A surface crowded with carboxylates is an awkward thing to bind. Charged groups are comfortable in water, so a binder that covers them must offer polar partners in return, while also fitting the hydrophobic side chains in between. That was the problem on this GreA/GreB family elongation factor from Gammaproteobacteria, and the binder was a nanobody. All structures and effects on binding described here were computed, and none was measured.

Target sequence: MPTLNIIADTPADQERVFFSAWVLLENDKGEELLYRIMGADEFEMDKRYISLDSPLAQALLKKTFADQVQIRNEFQEIQYTVVDIQYGTEFIAD

Starting nanobody: QVQLVESGGGLVQAGGSLRLSCAASGSIESIRYEGWYRQAPGKQRELVAAIQKNGGAHYADSVKGRFTLSRDNAKNTVYLQMNSLKPEDTAVYYCNVYRRHNYWGQGTQVTVSS

Predicted starting complex, target first:
């Protein structure tokens, strides 16, 4: 349907990164990386799980699509862009 | 393959308005989000506004209330209406589409003079 729509700022909380979210990221080298934010007791169950306490997970909290985060260490700074966020037991790739 | 054609940049006095356009073509069926980023000299590229395929919109705090993102689905074109422009809005503005990869327009210069 052809329409010109004016888009209001209406983000829902379910469109933001919280505990248990699957988060698809793209780093500044163009690589897609898929993580799930889990607790300390759970992150060892899957190599894609990252701890809520990790620097990356903390930077991602409350972010939504197209948001960028930067993780700096003593050697480099890596920028990530949030590409997709899903909740559930598995991530559904398109 | 996604191709992006940007237009609408230019020089404008503070308080003025511009409208940027970004027409997308190619394999656009599964776009996850699309929008605009900007980069001023010596700064990192920053998000200005983006819209998710399912209609949610996200604006940088610095442009809320002044910029409006809209989409014409028939033309596969996204517009950025920029009102009440300030000198700090001066930057190269890049149209962006995410579909499996990021696709970027060539950039269009926006210069806001005091």
């Amino acid at each position: 349907m052809p329409t010109l729509n004016i888009i209001a700022d209406t983000p829902a909380d379910q469109e933001r990164v919280f505990f248990s979210a699957w988060v698809l990221l793209e780093n500044d080298k163009g690589e897609e990386l898929l993580y799930r934010i889990m607790g300390a007791d759970e992150f060892e169950m899957d190599k894609r799980y990252i701890s809520l306490d990790s620097p990356l997970a903390q930077a991602l909290l409350k972010k939504t699509f197209a948001d960028q985060v930067q993780i700096r260490n003593e050697f480099q700074e890596i920028q990530y862009t949030v590409v997709d966020i899903q909740y559930g037991t598995e991530f559904i790739a398109d | 393959q996604v191709q992006l054609v940007e237009s609408g940049g230019g020089l404008v006095q503070a308080g003025g308005s511009l409208r940027l356009s970004c027409a997308a073509s190619g394999s656009i069926e599964s776009i996850r989000y699309e929008g605009w980023y900007r980069q001023a000299p010596g700064k990192q590229r920053e998000l200005v506004a983006a819209i998710q395929k399912n209609g949610g919109a996200h604006y940088a705090d610095s442009v809320k209330g002044r910029f409006t993102l809209s989409r014409d689905n028939a033309k596969n074109t996204v517009y950025l209406q920029m009102n009440s422009l300030k000198p700090e809005d001066t930057a190269v503005y890049y149209c962006n589409v995410y579909r499996r990869h990021n696709y970027w327009g060539q950039g269009t210069q926006v210069t806001v003079s005091s």

Residues are numbered sequentially along each chain, with no antibody numbering scheme.

In the starting model, the nanobody's Tyr33 lay against the target's Phe65, Ala66 and Val83. Around it, binder residues Arg32, His58, Tyr98 and Asn102 met acidic side chains, while the framework touched target Ala66, Gln68 and Gln70. Each mutant was built on the current lead, initially this design, and compared with it.

## Mutant 1: Y33F

The CDR1 swap Y33F weakened predicted binding. Tyr33 had rested on target Phe65, Ala66 and Val83, but with phenylalanine the complex could not be placed reliably. Only a hydroxyl was removed, and it had no evident hydrogen bond, so the contacts leave the loss unexplained.

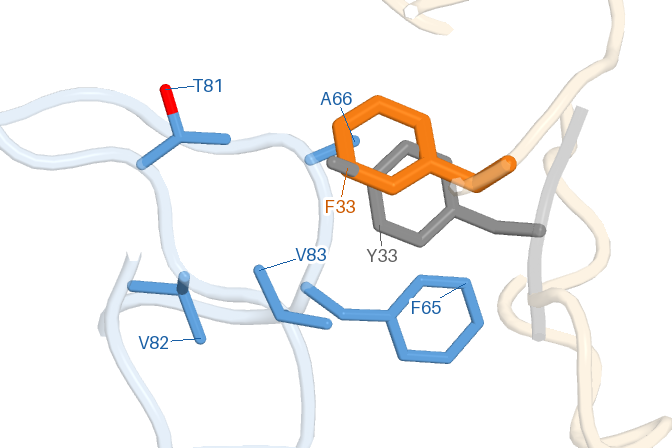
Y33F near target Phe65, Ala66 and Val83, with the old side chain gray, the new one orange and target residues blue. Only one of the repeated predictions is pictured each time, with dashes for its possible hydrogen bonds; a bond that most other predictions lack is treated as absent in the text.

## Mutant 2: Y33E and G56Y

With Y33E and G56Y together, the modelled interaction got much weaker, and no dependable pose emerged. Glutamate put a negative charge where a ring had covered hydrophobic target residues, while tyrosine added bulk at a CDR2 glycine that had only grazed target Phe65. Either could have been responsible.

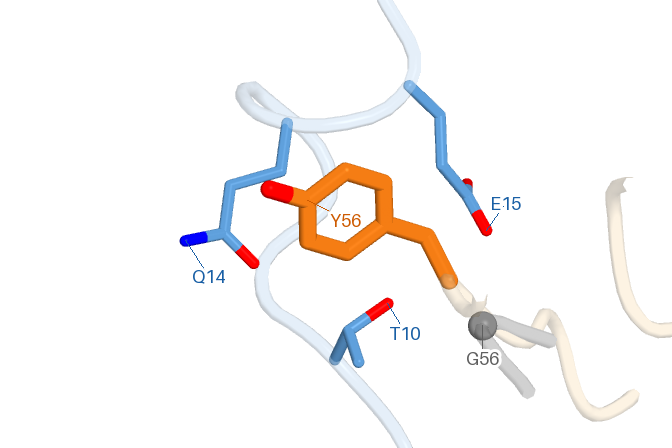
G56Y beside target Thr10, Gln14 and Glu15.

## Mutant 3: H58N

H58N, in CDR2, raised predicted affinity. Like histidine, asparagine touched target Thr64 and Phe65 and hydrogen-bonded to Asp67, but it also bonded to the backbone of Phe65. The compact amide probably suited the spacing of these polar groups better. Elsewhere, binder Leu69 gained contact with target Ile7, and binder Ala50 lost Phe65. This mutant became the current lead.

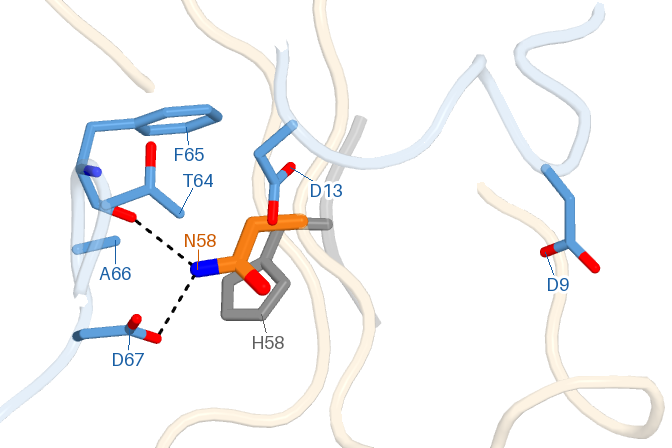
H58N among target Thr64, Phe65, Ala66 and Asp67.

## Mutant 4: N58F

N58F made predicted binding far weaker, leaving the nanobody's placement uncertain. A phenyl ring cannot reproduce asparagine's hydrogen bonds to target Asp67 and the Phe65 backbone, and it may also have been too bulky.

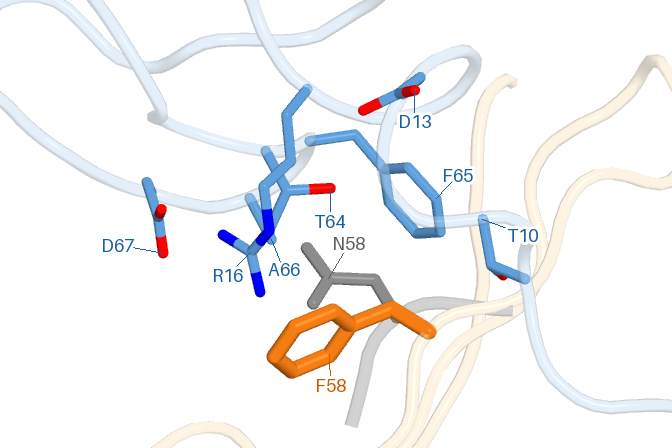
N58F near target Thr64, Phe65 and Asp67.

## Mutant 5: N102L

The CDR3 swap N102L was computed to be favorable. Asn102 had hydrogen-bonded to target Glu26 through both side chain and backbone. Leucine kept the backbone bond and nestled against Glu26, Thr81 and Val83, suggesting that nonpolar packing was worth more here than the amide.

The pose also shifted. Binder His101 bonded to Glu26, the Arg45 backbone bonded to target Gln79, and Ala50 regained Phe65, while binder Ile51 and Tyr59 left target Ile7. Leu102 was carried forward.

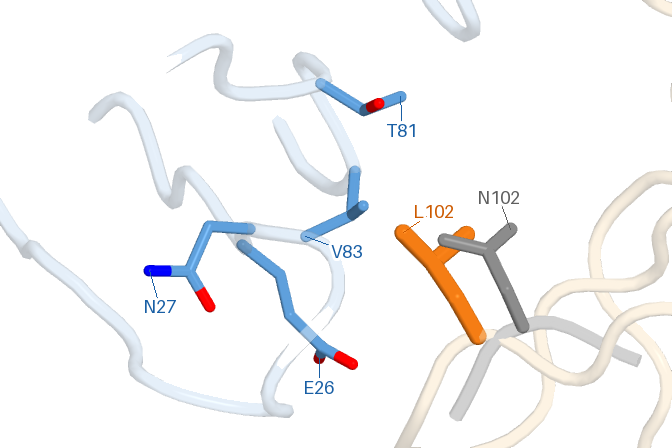
N102L beside target Glu26, Thr81 and Val83.

## Mutant 6: G56I and L102F

Predicted affinity fell sharply with G56I and L102F. Ile56 reached target Pro11, and Phe102 kept the same partners as leucine. Binder Tyr98 gained a hydrogen bond to target Glu32, but the His101 bond to Glu26 and the Arg45 bond to Gln79 disappeared. Added bulk may have disturbed the fit, though the swaps cannot be judged separately.

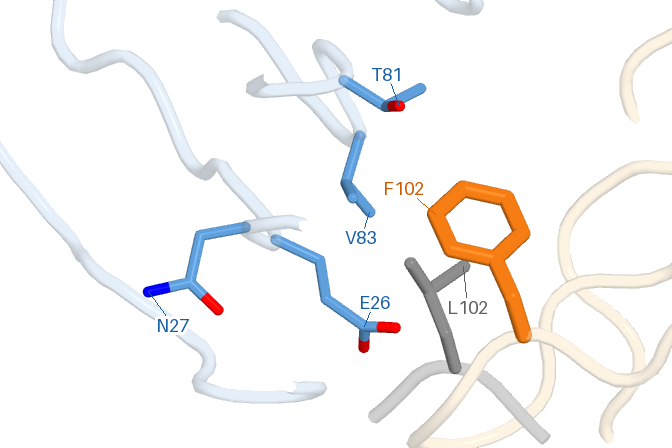
L102F against target Glu26, Thr81 and Val83.

## Mutant 7: A57P

A57P weakened the modelled interaction. Ala57, in CDR2, had only brushed target Asp9 and Phe65, and proline made no lasting contact. So small a change in contacts explains little, but proline's rigid backbone may have strained the loop.

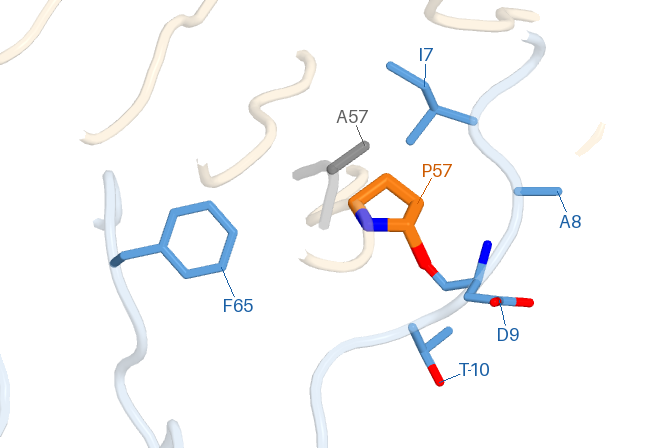
A57P near target Ile7, Asp9 and Phe65.

## Mutant 8: L102H

L102H was computed to be strongly unfavorable. Histidine hydrogen-bonded to target Glu26 but gave up leucine's backbone bond and its packing against Thr81 and Val83. The nanobody shifted, gaining some contacts through Arg32 and Gln52 while its framework lost those with target Gln68, Gln70 and Gln79. A polar bond to the glutamate apparently could not replace leucine's fit.

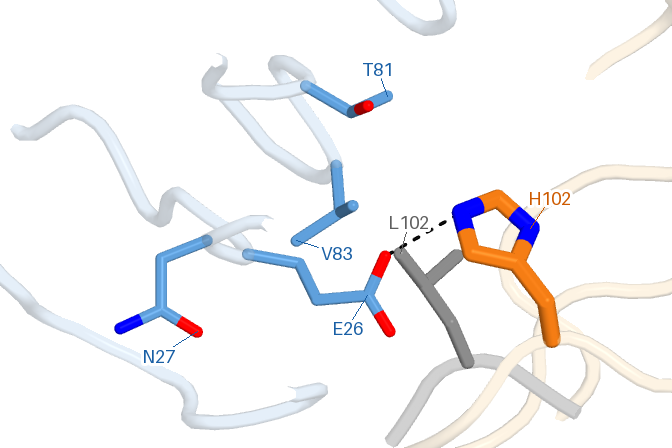
L102H beside target Glu26, Thr81 and Val83.

## Mutant 9: Y33T and L102R

Combining Y33T with L102R left predicted binding much weaker. Thr33 still touched target Phe65 but no longer reached Ala66 or Val83. Arg102 formed a salt bridge with Glu26, yet lost Thr81, Val83 and the backbone bond, and the pose moved. Both swaps withdrew packing from Val83, a plausible shared cause.

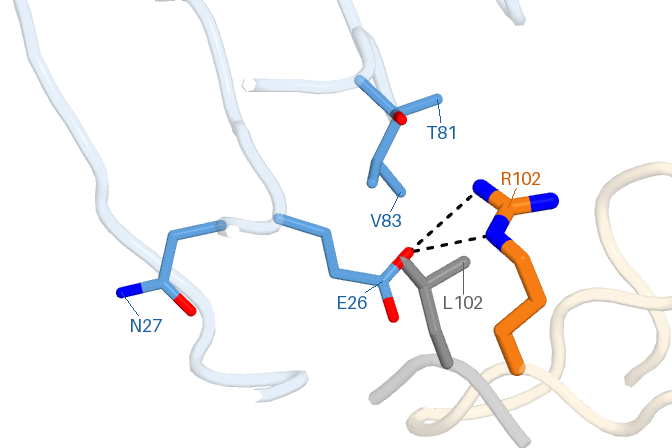
L102R near target Glu26, Thr81 and Val83.

## Mutant 10: G55Y and Y98T

G55Y and Y98T together brought a large fall in predicted affinity, and the model offered no convincing arrangement. Gly55 had made no regular target contact, whereas Tyr98, in CDR3, had leaned on target Val83. Losing that ring could have mattered, as could losing glycine's flexibility in CDR2.

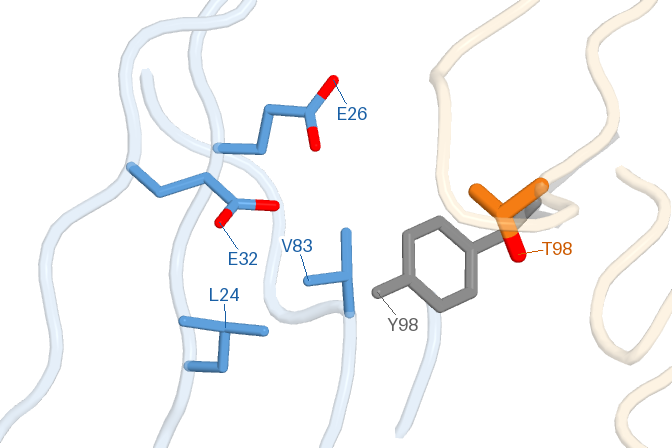
Y98T, laid onto the earlier design's pose, near target Leu24, Glu26, Glu32 and Val83.

## Mutant 11: A50F

With A50F, the modelled interaction became far weaker. Ala50's methyl group had sat against target Phe65, and the mutant had no reliable pose. There was probably too little room for another ring at the base of CDR2.

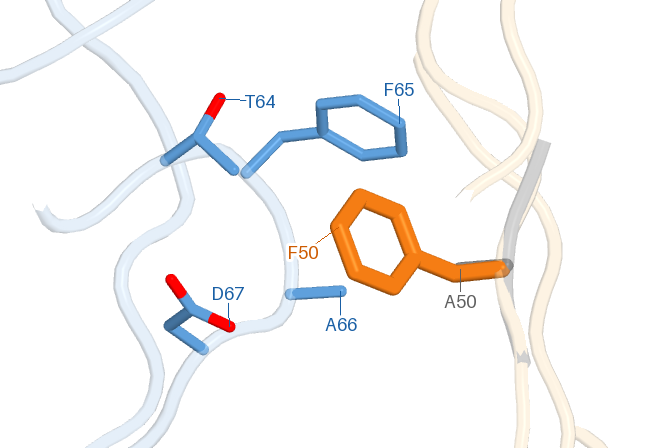
A50F, laid onto the earlier design's pose, beside target Thr64, Phe65, Ala66 and Asp67.

## Mutant 12: A50G and N58G

The pair A50G and N58G was computed to be highly unfavorable, and the binding geometry was unresolved. These swaps removed the methyl touching target Phe65 and the amide bonded to its backbone and to Asp67. Glycines may also have loosened CDR2, and the share of each swap is unknown.

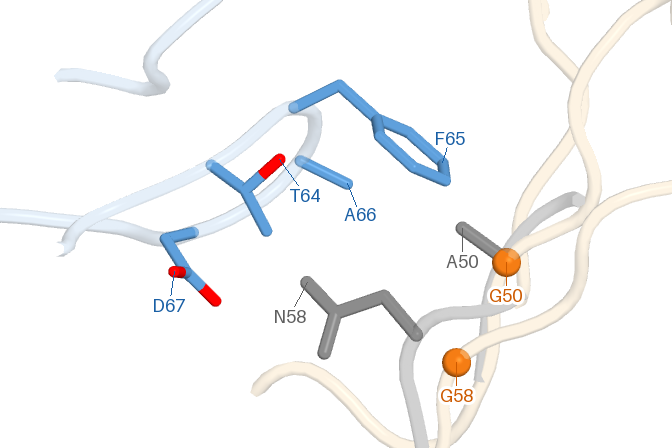
N58G and A50G, laid onto the earlier design's pose, around target Thr64, Phe65, Ala66 and Asp67.

## Mutant 13: R32K and A57T

Predicted binding grew stronger with R32K and A57T. Arg32, in CDR1, had formed salt bridges with target Asp84 and Asp94, and lysine kept only the latter. Thr57 just skimmed target Phe65, while binder Gln52 gained a hydrogen bond to target Glu15. These contacts do not clearly account for the gain, and neither swap was tested alone. Both entered the current lead.

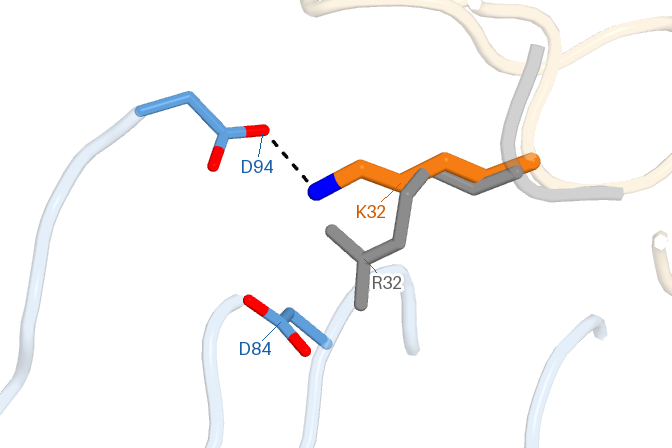
R32K near target Asp84 and Asp94.

## Mutant 14: Y98I

Y98I sharply lowered predicted affinity. Tyrosine had covered target Val83, but the isoleucine mutant could not be positioned with any certainty. Hydrophobicity alone seemed insufficient, perhaps because a short, branched side chain lacks the ring's reach and flat face.

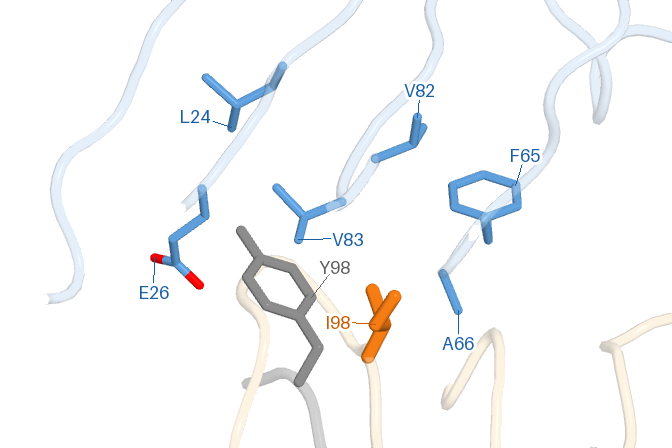
Y98I near target Leu24, Glu26 and Val83.

## Mutant 15: Q52R

Q52R, in CDR2, left predicted binding about the same. Arginine stayed against target Phe65 and turned the hydrogen bond with Glu15 into a salt bridge. Small CDR3 contacts appeared, but binder Arg45 lost a salt bridge with target Asp28. The gains and losses may have cancelled, and the current lead kept Gln52.

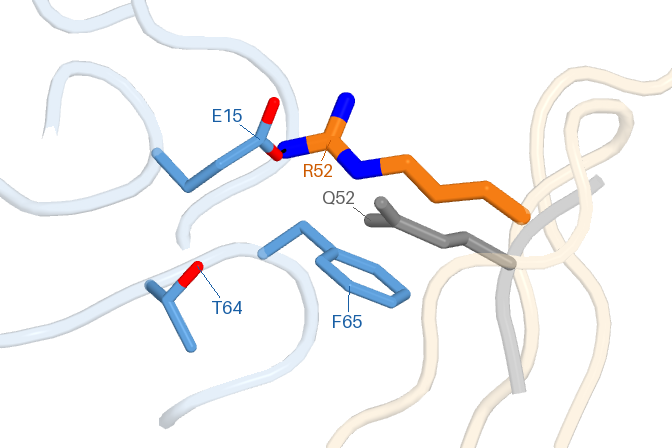
Q52R beside target Glu15, Thr64 and Phe65.

## Mutant 16: N54L

After N54L, the modelled interaction was essentially unchanged. Asn54, in CDR2, had hydrogen-bonded to target Glu15, whereas leucine found no consistent partner. Binder Gln52 also lost Glu15, while Lys32 picked up target Asp84. The bonds to Glu15 thus looked dispensable, but the swap was not retained.

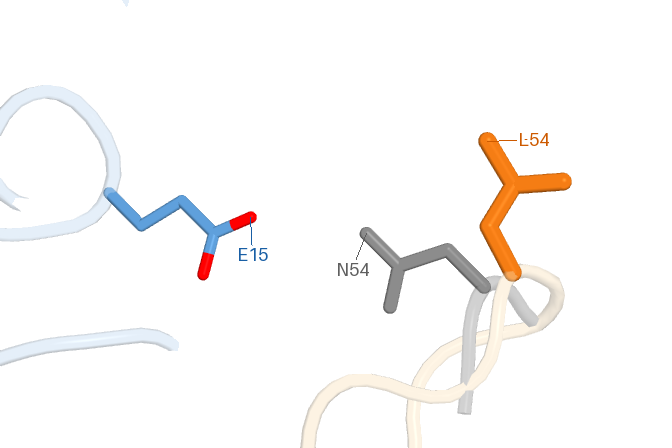
N54L near target Glu15.

## Mutant 17: Q52L and Y98W

Predicted affinity fell when Q52L was paired with Y98W. Leu52 kept contact with target Phe65 but could not hydrogen-bond to Glu15. Trp98 stayed on target Val83 and reached Leu24, and binder Lys32 again paired with Asp84. Since losing the Glu15 bonds had just been tolerated, the contacts offer no clear reason for the decline.

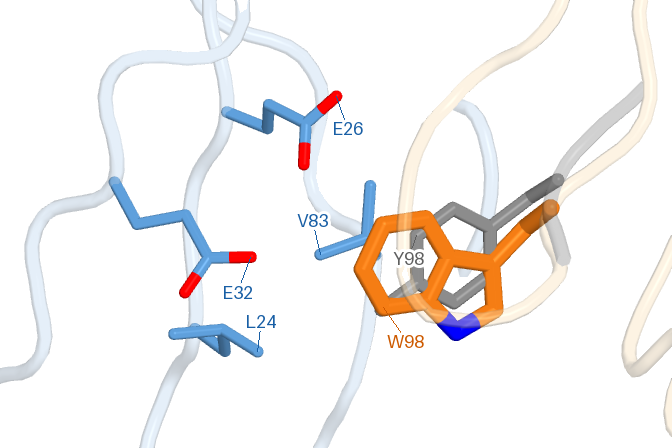
Y98W among target Leu24, Glu26, Glu32 and Val83.

## Mutant 18: Y33W

Y33W strengthened predicted binding. Tryptophan preserved tyrosine's contacts with target Phe65, Ala66 and Val83, extended to Thr81, and hydrogen-bonded to the Val83 backbone. The indole likely suited this patch by combining a broad nonpolar face with an NH donor. Although binder Gln52 lost its bond to target Glu15, this mutant became the current lead.

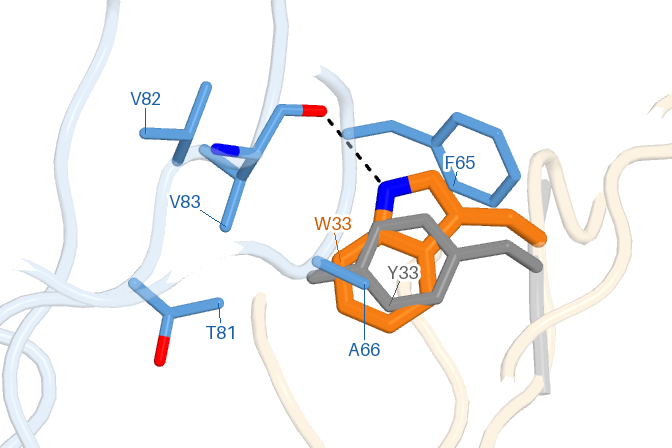
Y33W against target Phe65, Ala66, Thr81 and Val83.

## What this target wants

The best design overall carried R32K, Y33W, A57T, H58N and N102L. Its predicted binding was far stronger than the starting nanobody's, and its interface was modelled with confidence.

Final nanobody: QVQLVESGGGLVQAGGSLRLSCAASGSIESIKWEGWYRQAPGKQRELVAAIQKNGGTNYADSVKGRFTLSRDNAKNTVYLQMNSLKPEDTAVYYCNVYRRHLYWGQGTQVTVSS

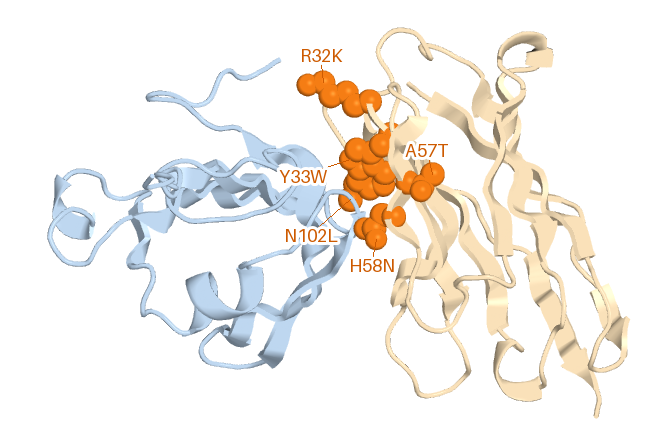
The final complex, with the target pale blue, the nanobody pale orange and side chains that differ from the start as orange spheres.

Despite all the acidic residues, the predictions favor close packing on the target's Phe65, Ala66, Thr81 and Val83. On the binder, that means tryptophan at 33, tyrosine at 98, leucine at 102 and a small side chain such as alanine at 50. Position 58 favors a compact amide that can bond to target Asp67 and the Phe65 backbone.

Around this core, the best model kept a positive charge at 32 facing target Asp94, with lysine favored only in combination with Thr57. It also retained framework contacts from Tyr37, Gln44, Arg45 and Leu47, which were never varied. Bonds to target Glu15 appeared optional.

The predictions argue against smaller side chains at 33 or 98, phenylalanine at 50 or 58, proline at 57, and trading Leu102's packing for a polar bond to target Glu26. Replacing Gly55 or Gly56 with bulky residues also deserves caution, although those swaps were only tried alongside others.